# A minibinder against adenylate kinase isoenzyme 6

The starting design is a helical minibinder of 89 residues, set against an adenylate kinase isoenzyme 6 homolog from Dikarya.

Target: MPRKQPNIVVTGTPGVGKTSHCELLTSSTGLTHLSMNTIVKEKGCHEGWDEEYQSYTVDEDKLLDVLEDSYDVPTTGGYILDWHACDIFPESWIDLVVVLRTDSTKLYDRLKARKYSERKLQENLDSEIMEVLLQEAREGFPGEGMVVELRSDEADEIEGNVQRITEWVSKWKEDREVQDDDDGD

Starting design: MKSLRERYREIFAELYDILKEVGDFDEFLEELKDVLMENNISFTELLEELAEIQEEEGEELGERLSELESALEQARSSVYERYRKRVND

In silico complex, binder last:
């Protein structure tokens, strides 16, 4: 049975506003926010601590196993998957990929306040400057309309972005209901 | 005054010279980032303009631009591979 609720990835460099978008989307759509950072730490989906970057190295296979076995992501649906490396998700699990972008100068200012090591700060800036998350989203999810690039330079953009995504979710659910009716008898 | 196309040709010539001068890929990546920031251009804009110039140029310049294109794609892949494997909060 195809899922009745969509799965949405929200990706972007730290500091672009992923958490703010996901919290508002949960309220407006009823979808459940899954933070991969939280799941990796709480479920032990990692291979150890990287001293240079002061962060855990992700065990991607274990993370996917948890998402499938404990959350039933591909079958139940209805999740907002909050993660930077969206290419780990099988294409069949995902109905929309939202890539949030912030101007690199503004992103630098936001990340400077987080007390990152110099290496971690530079890694995140490199990712945004080289647009690696956007490109990986487009390569991993090549279907027309699968990837949406949204600007998040100012706080007042968040509400408009959330409204666009909420409308997409409503349309997706409506289309899925029509398909089920047509398949009847 | 310079056209947008002339400015990009100068940027690609600079990047090609850097590619041939530096001894390793990490040095190329650092210089590439400086060029992008100094010129206030995105990586996507750079690749799109490179593709357009490749369609217009003769075979001699085309080989240099193809080599540069490969290096740019490798730079992006290298940044992503280092980035994707860590918790990022």
């Amino acid at each position: 049975m195809p899922r009745k609720q969509p799965n949405i990835v929200v990706t972007g460099t730290p500091g672009v506003g992923k958490t703010s978008h996901c919290e508002l989307l949960t309220s407006s759509t009823g979808l459940t926010h899954l933070s991969m950072n939280t799941i990796v730490k709480e479920k032990g989906c990692h291979e150890g601590w990287d001293e240079e970057y002061q962060s855990y190295t992700v065990d991607e296979d274990k993370l996917l196993d948890v998402l499938e076995d404990s959350y039933d992501v591909p079958t139940t649906g209805g999740y907002i998957l909050d993660w930077h490396a969206c290419d780990i998700f099988p294409e069949s699990w995902i109905d929309l990929v939202v890539v949030l972008r912030t101007d690199s100068t503004k992103l630098y200012d936001r990340l400077k306040a987080r007390k990152y090591s110099e290496r971690k700060l530079q890694e995140n800036l490199d990712s945004e400057i080289m647009e690696v998350l956007l490109q990986e989203a487009r390569e991993g999810f090549p279907g027309e309309g699968m990837v949406v690039e949204l600007r998040s330079d100012e706080a007042d953009e968040i509400e408009g972005n959330v409204q666009r995504i909420t409308e997409w979710v409503s349309k997706w659910k409506e289309d899925r209901e029509v398909q089920d009716d047509d398949d009847g008898d | 005054m310079k056209s947008l196309r002339e400015r990009y040709r100068e940027i690609f010539a600079e990047l090609y010279d850097i590619l041939k001068e530096v001894g390793d890929f990490d040095e190329f990546l650092e210089e590439l980032k400086d060029v992008l920031m100094e010129n206030n251009i995105s990586f996507t804009e750079l690749l799109e303009e490179l593709a357009e110039i490749q369609e217009e140029e003769g075979e001699e310049l085309g080989e240099r631009l193809s080599e540069l294109e490969s290096a740019l794609e490798q730079a992006r892949s290298s940044v992503y591979e280092r980035y994707r494997k860590r918790v990022n909060d």

The binder's second and third helices meet target D126, M130 and E131. Its fourth helix runs past target V132 and L133, ending in a tail near target Y56 and H84. All structures here are modeled, so every effect on binding is a prediction, not a measurement.

## The fourth helix and its neighbors

Trial 1 applies F43S+Y80K+Y83H+R86S, and my guess is that binding weakens greatly. Binder F43 had rested on target M130 and E131, Y80 and Y83 on target L133, and R86 had paired with target D50 and E123. The variant has no reliable placement, so we cannot single out a cause. The starting design stays.

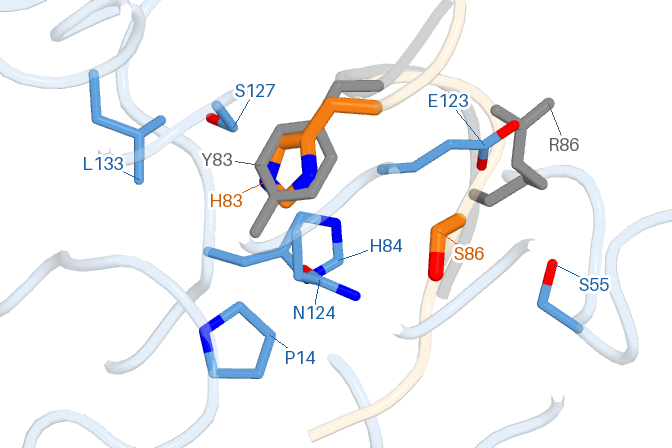
Y83H and R86S near target H84, E123 and N124, with old side chains gray, new ones orange and target residues blue. In every panel, a dashed line is a polar contact in that particular model; only those that persist from model to model count as bonds in the text.

In trial 2's L36Y+K85I+R86F variant, the predicted interaction is weakened. Binder Y36 reaches target M130, and I85 keeps the backbone hydrogen bond to target V58. F86 still lies against target Y53 but cannot form arginine's salt bridges, while binder Y83 loses contact with target E123 and L133. These losses may outweigh the added packing.

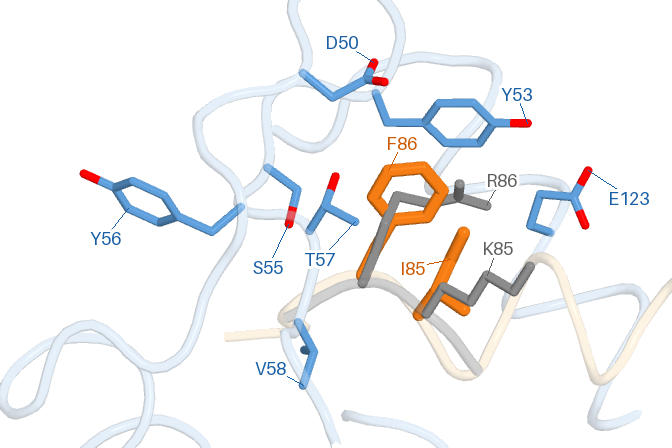
R86F and K85I near target D50, Y53, V58 and E123.

Trial 3 brings F43N+T44R+R84K+K85L, and predicted binding moves downward. Binder N43 retains target M130 but leaves E131. R44 trades threonine's hydrogen bonds to target E131 for a salt bridge, which puts its positive charge near target R138. K84 loses the salt bridges to target E60 and D87, and L85 the backbone bond to target V58. Any of these could contribute.

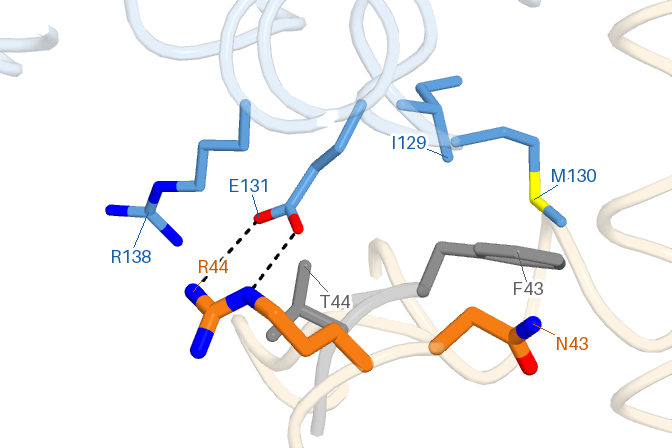
T44R and F43N near target M130, E131 and R138.

With Y80N applied alone in trial 4, binding is presumably reduced. The tyrosine had hydrogen-bonded to target D87 and covered V132, L133 and E136. Asparagine reaches only target V132, and binder Y83 and N88 lose their hydrogen bonds to target N124. The new side chain seems too short to span this surface.

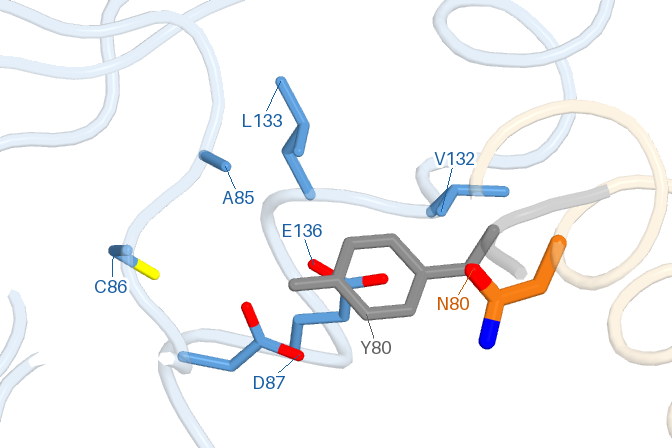
Y80N near target D87, V132, L133 and E136.

Trial 5 concerns K33Y+F43H+Y83K+N88H: predicted binding worsens sharply. The edits remove the charge that paired with target D126, alter the ring against target M130, and replace both residues that hydrogen-bonded to target N124. The model cannot place this variant with confidence, leaving no new contacts to interpret. We still have the starting design.

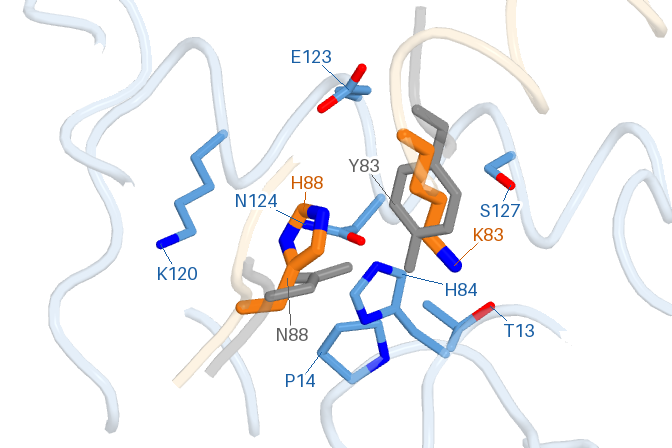
Y83K and N88H near target P14, H84 and N124.

## The end of the fourth helix and the tail

For trial 6, my expectation is that Y83F+V87Q+N88G strengthens binding. Without its hydroxyl, binder residue 83 gives up the hydrogen bond to target N124, but its ring keeps target L133 and now reaches T13 and P14. Binder Q87 supplies a hydrogen bond to target N124, while G88 takes over V87's backbone bond to target Y56. Glycine's flexibility may allow this rearrangement, though no edit is tested separately. All three carry forward in the best design so far.

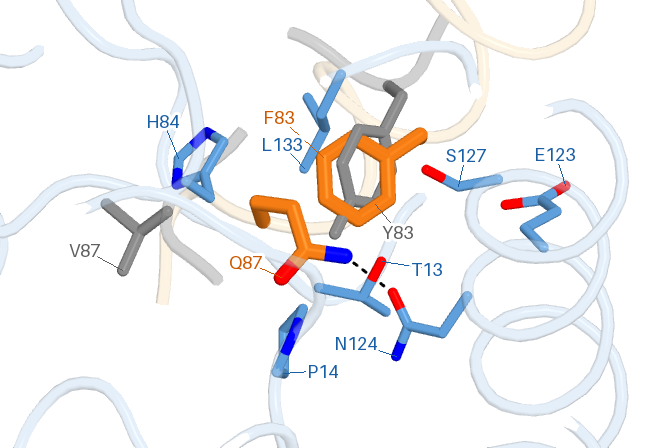
Y83F and V87Q near target P14, H84, N124 and L133.

In trial 7's R86N variant, the modeled interaction is strengthened. The arginine had paired with target E123 but also sat near the positive target R119. Asparagine avoids that repulsion, hydrogen-bonds to target E123 and N124, and bonds to target K120 through its backbone. A short, neutral amide apparently suits this patch of mixed charge, and R86N is kept.

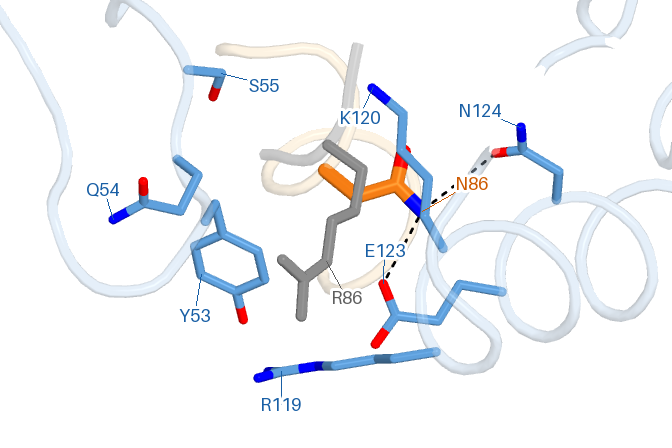
R86N near target R119, K120, E123 and N124.

Trial 8 makes the single edit F83H, and predicted binding heads steeply downward. Histidine forms hydrogen bonds with target H84 and S127, but gives up phenylalanine's packing against target P14, N124 and L133. Binder N86 also loses its bonds to target K120 and N124. New hydrogen bonds probably cannot repay the loss of a larger, less polar ring here, so F83 stays.

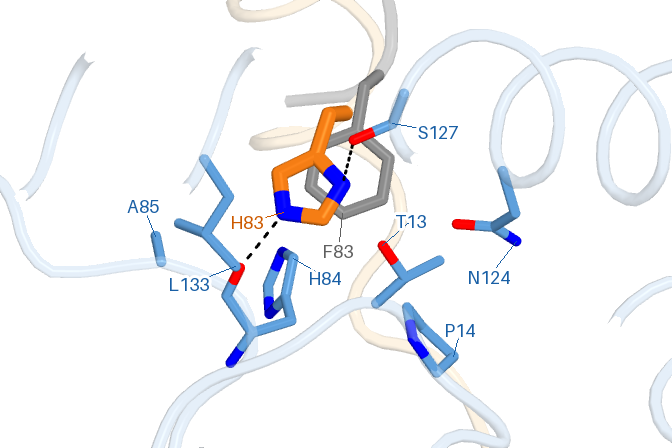
F83H near target P14, H84, S127 and L133.

With S42G+Y80K+K85R+D89N in trial 9, binding is presumably enhanced. Binder K80 gives up target D87 and L133, but keeps V132 and forms a salt bridge with E136, as binder R84 now does too. Unlike the asparagine tried earlier, lysine offers both reach and charge. Neutral N89 adds a hydrogen bond to acidic target E60 and lies against target W83, while contacts at binder positions 42 and 85 hardly change. All four edits carry forward. Y80K also appeared in trial 1, so a group's outcome need not describe each member.

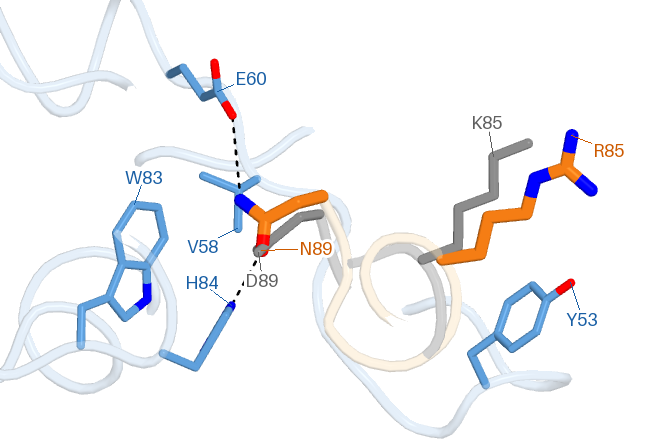
D89N and K85R near target Y53, E60, W83 and H84.

Trial 10 examines K33L+K80E+F83L: predicted binding worsens greatly. Binder L33 adds contact with target M130 but forfeits the salt bridge to target D126. E80 faces target E136 with a matching negative charge, and L83 no longer reaches target P14, S127 or L133. The binder shifts position, plausibly from losing charge pairing and ring packing together. The trial 9 design stays.

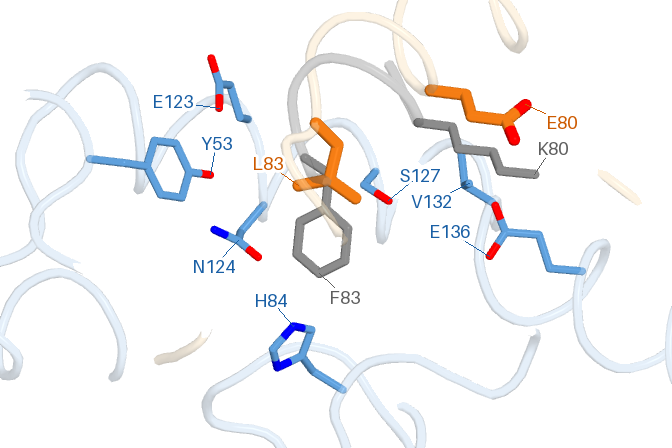
F83L and K80E near target E123, N124, V132 and E136.

I expect trial 11, R82H+R85Y+Q87N+G88Q, to weaken binding. Binder H82 still meets target E123, and N87 still bonds to target N124. However, Y85 only grazes target Y53, and Q88 loses the backbone bond that glycine by now makes with target V58. Binder N89 also lets go of target E60 and W83, suggesting a less well seated tail. None of these edits is kept.

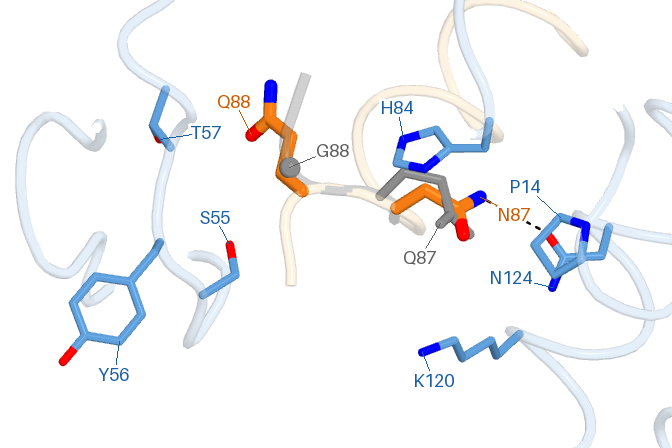
Q87N and G88Q near target Y56, T57, H84 and N124.

## Around target M130 to E136

In trial 12's D24S+E31R+R76Y variant, the computed interaction is strengthened. Binder Y76 keeps arginine's contact with target Q135, exchanges target M130 for V132, and hydrogen-bonds to the V132 backbone. A ring with a hydroxyl can serve both roles, making it a plausible contributor. Binder positions 24 and 31 make no lasting target contact before or after, but their edits remove negative charge and could act indirectly. All three enter the best design so far.

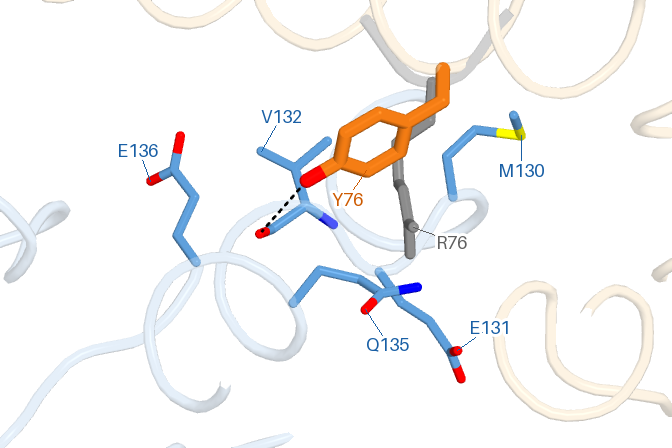
R76Y near target M130, V132 and Q135.

Trial 13 brings M37L+T44V+R85K, and predicted binding shows no clear movement. Binder L37 settles against target I129, and K85 meets target Y53 as arginine did. V44 loses threonine's side-chain hydrogen bond to target E131, but keeps the backbone bond and packs against target E131 and Q135. The gains and losses may cancel, and the trial 12 design stays.

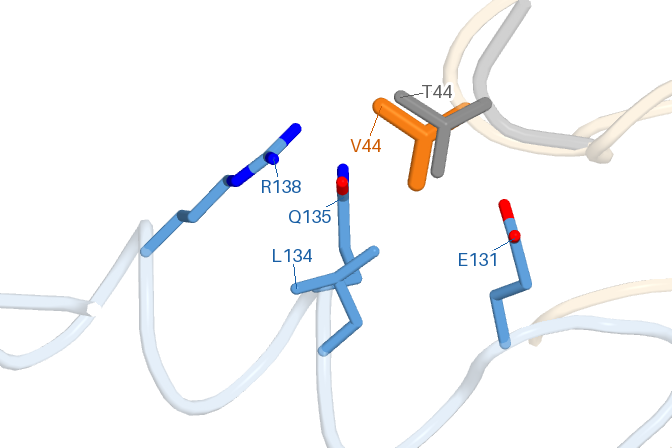
T44V near target E131 and Q135.

With L29Q+G42H+F83P in trial 14, binding is presumably much reduced. Binder Q29 loses a light touch on target M130, while H42 gains a hydrogen bond to target E131. P83 abandons the ring's site and merely brushes target T57 as the binder shifts. Proline lacks an aromatic ring and tends to disrupt helices, so it is a likely cause, though not an isolated one. The edits are dropped.

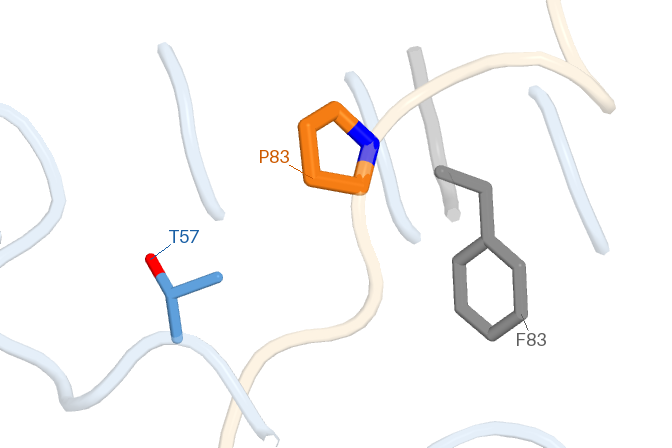
F83P near target T57, with the old binder laid onto the new pose.

Trial 15 concerns K80E+R84E+G88D: predicted binding worsens sharply. Binder K80 and R84 had formed salt bridges with target E136, and R84 with target D87 too. The glutamates put negative charge beside those same acids, where repulsion is likely. Binder D88 also loses the backbone bond to target V58, and N89 leaves target W83 and H84. These edits are dropped as well.

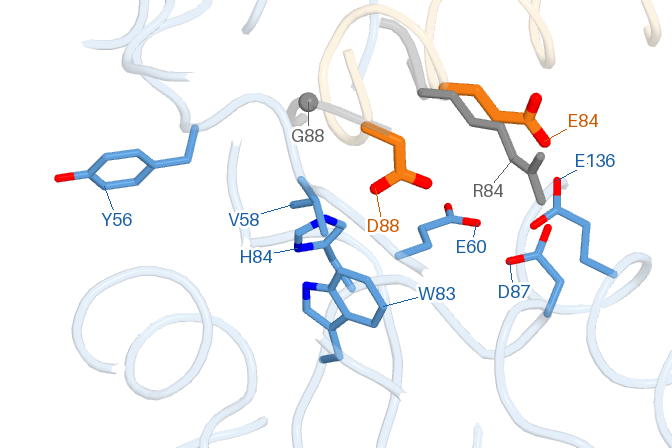
G88D and R84E near target V58, D87 and E136.

## The whole interface

The best design overall comes from trial 12 and combines the edits of trials 6, 7, 9 and 12. It is predicted to bind far better than the start, with a confidently modeled interface.

Final design: MKSLRERYREIFAELYDILKEVGSFDEFLERLKDVLMENNIGFTELLEELAEIQEEEGEELGERLSELESALEQAYSSVKERFRRNQGN

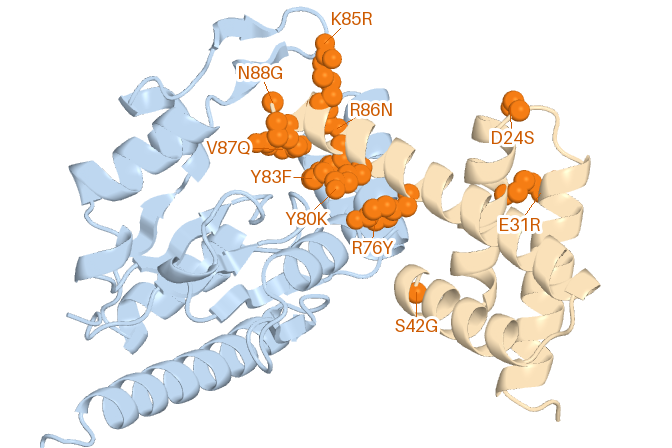
The final complex, with the target pale blue, the binder pale orange and side chains that differ from the start as orange spheres.

The predictions favor phenylalanine at binder position 83, against target P14, N124, S127 and L133. Histidine there is costly on its own, and variants carrying lysine, leucine or proline also fare badly. They favor a short amide at binder 86 for target E123 and N124.

Evidence from grouped edits is less direct. It favors long, positive side chains at binder 80 and 84, facing target E136 and D87, and lysine at binder 33 for target D126. Binder F43 covers target M130, the backbone at binder 44 bonds to target E131, and Y76 meets target V132. Toward the tail, it favors binder Q87 for target N124, flexible G88 for backbone pairing, and neutral N89 beside target W83 and H84. The modeled changes to avoid are acids at binder 80 and 84, a short side chain at 80, replacing glycine at 88, and losing the hydrophobic ring at 83.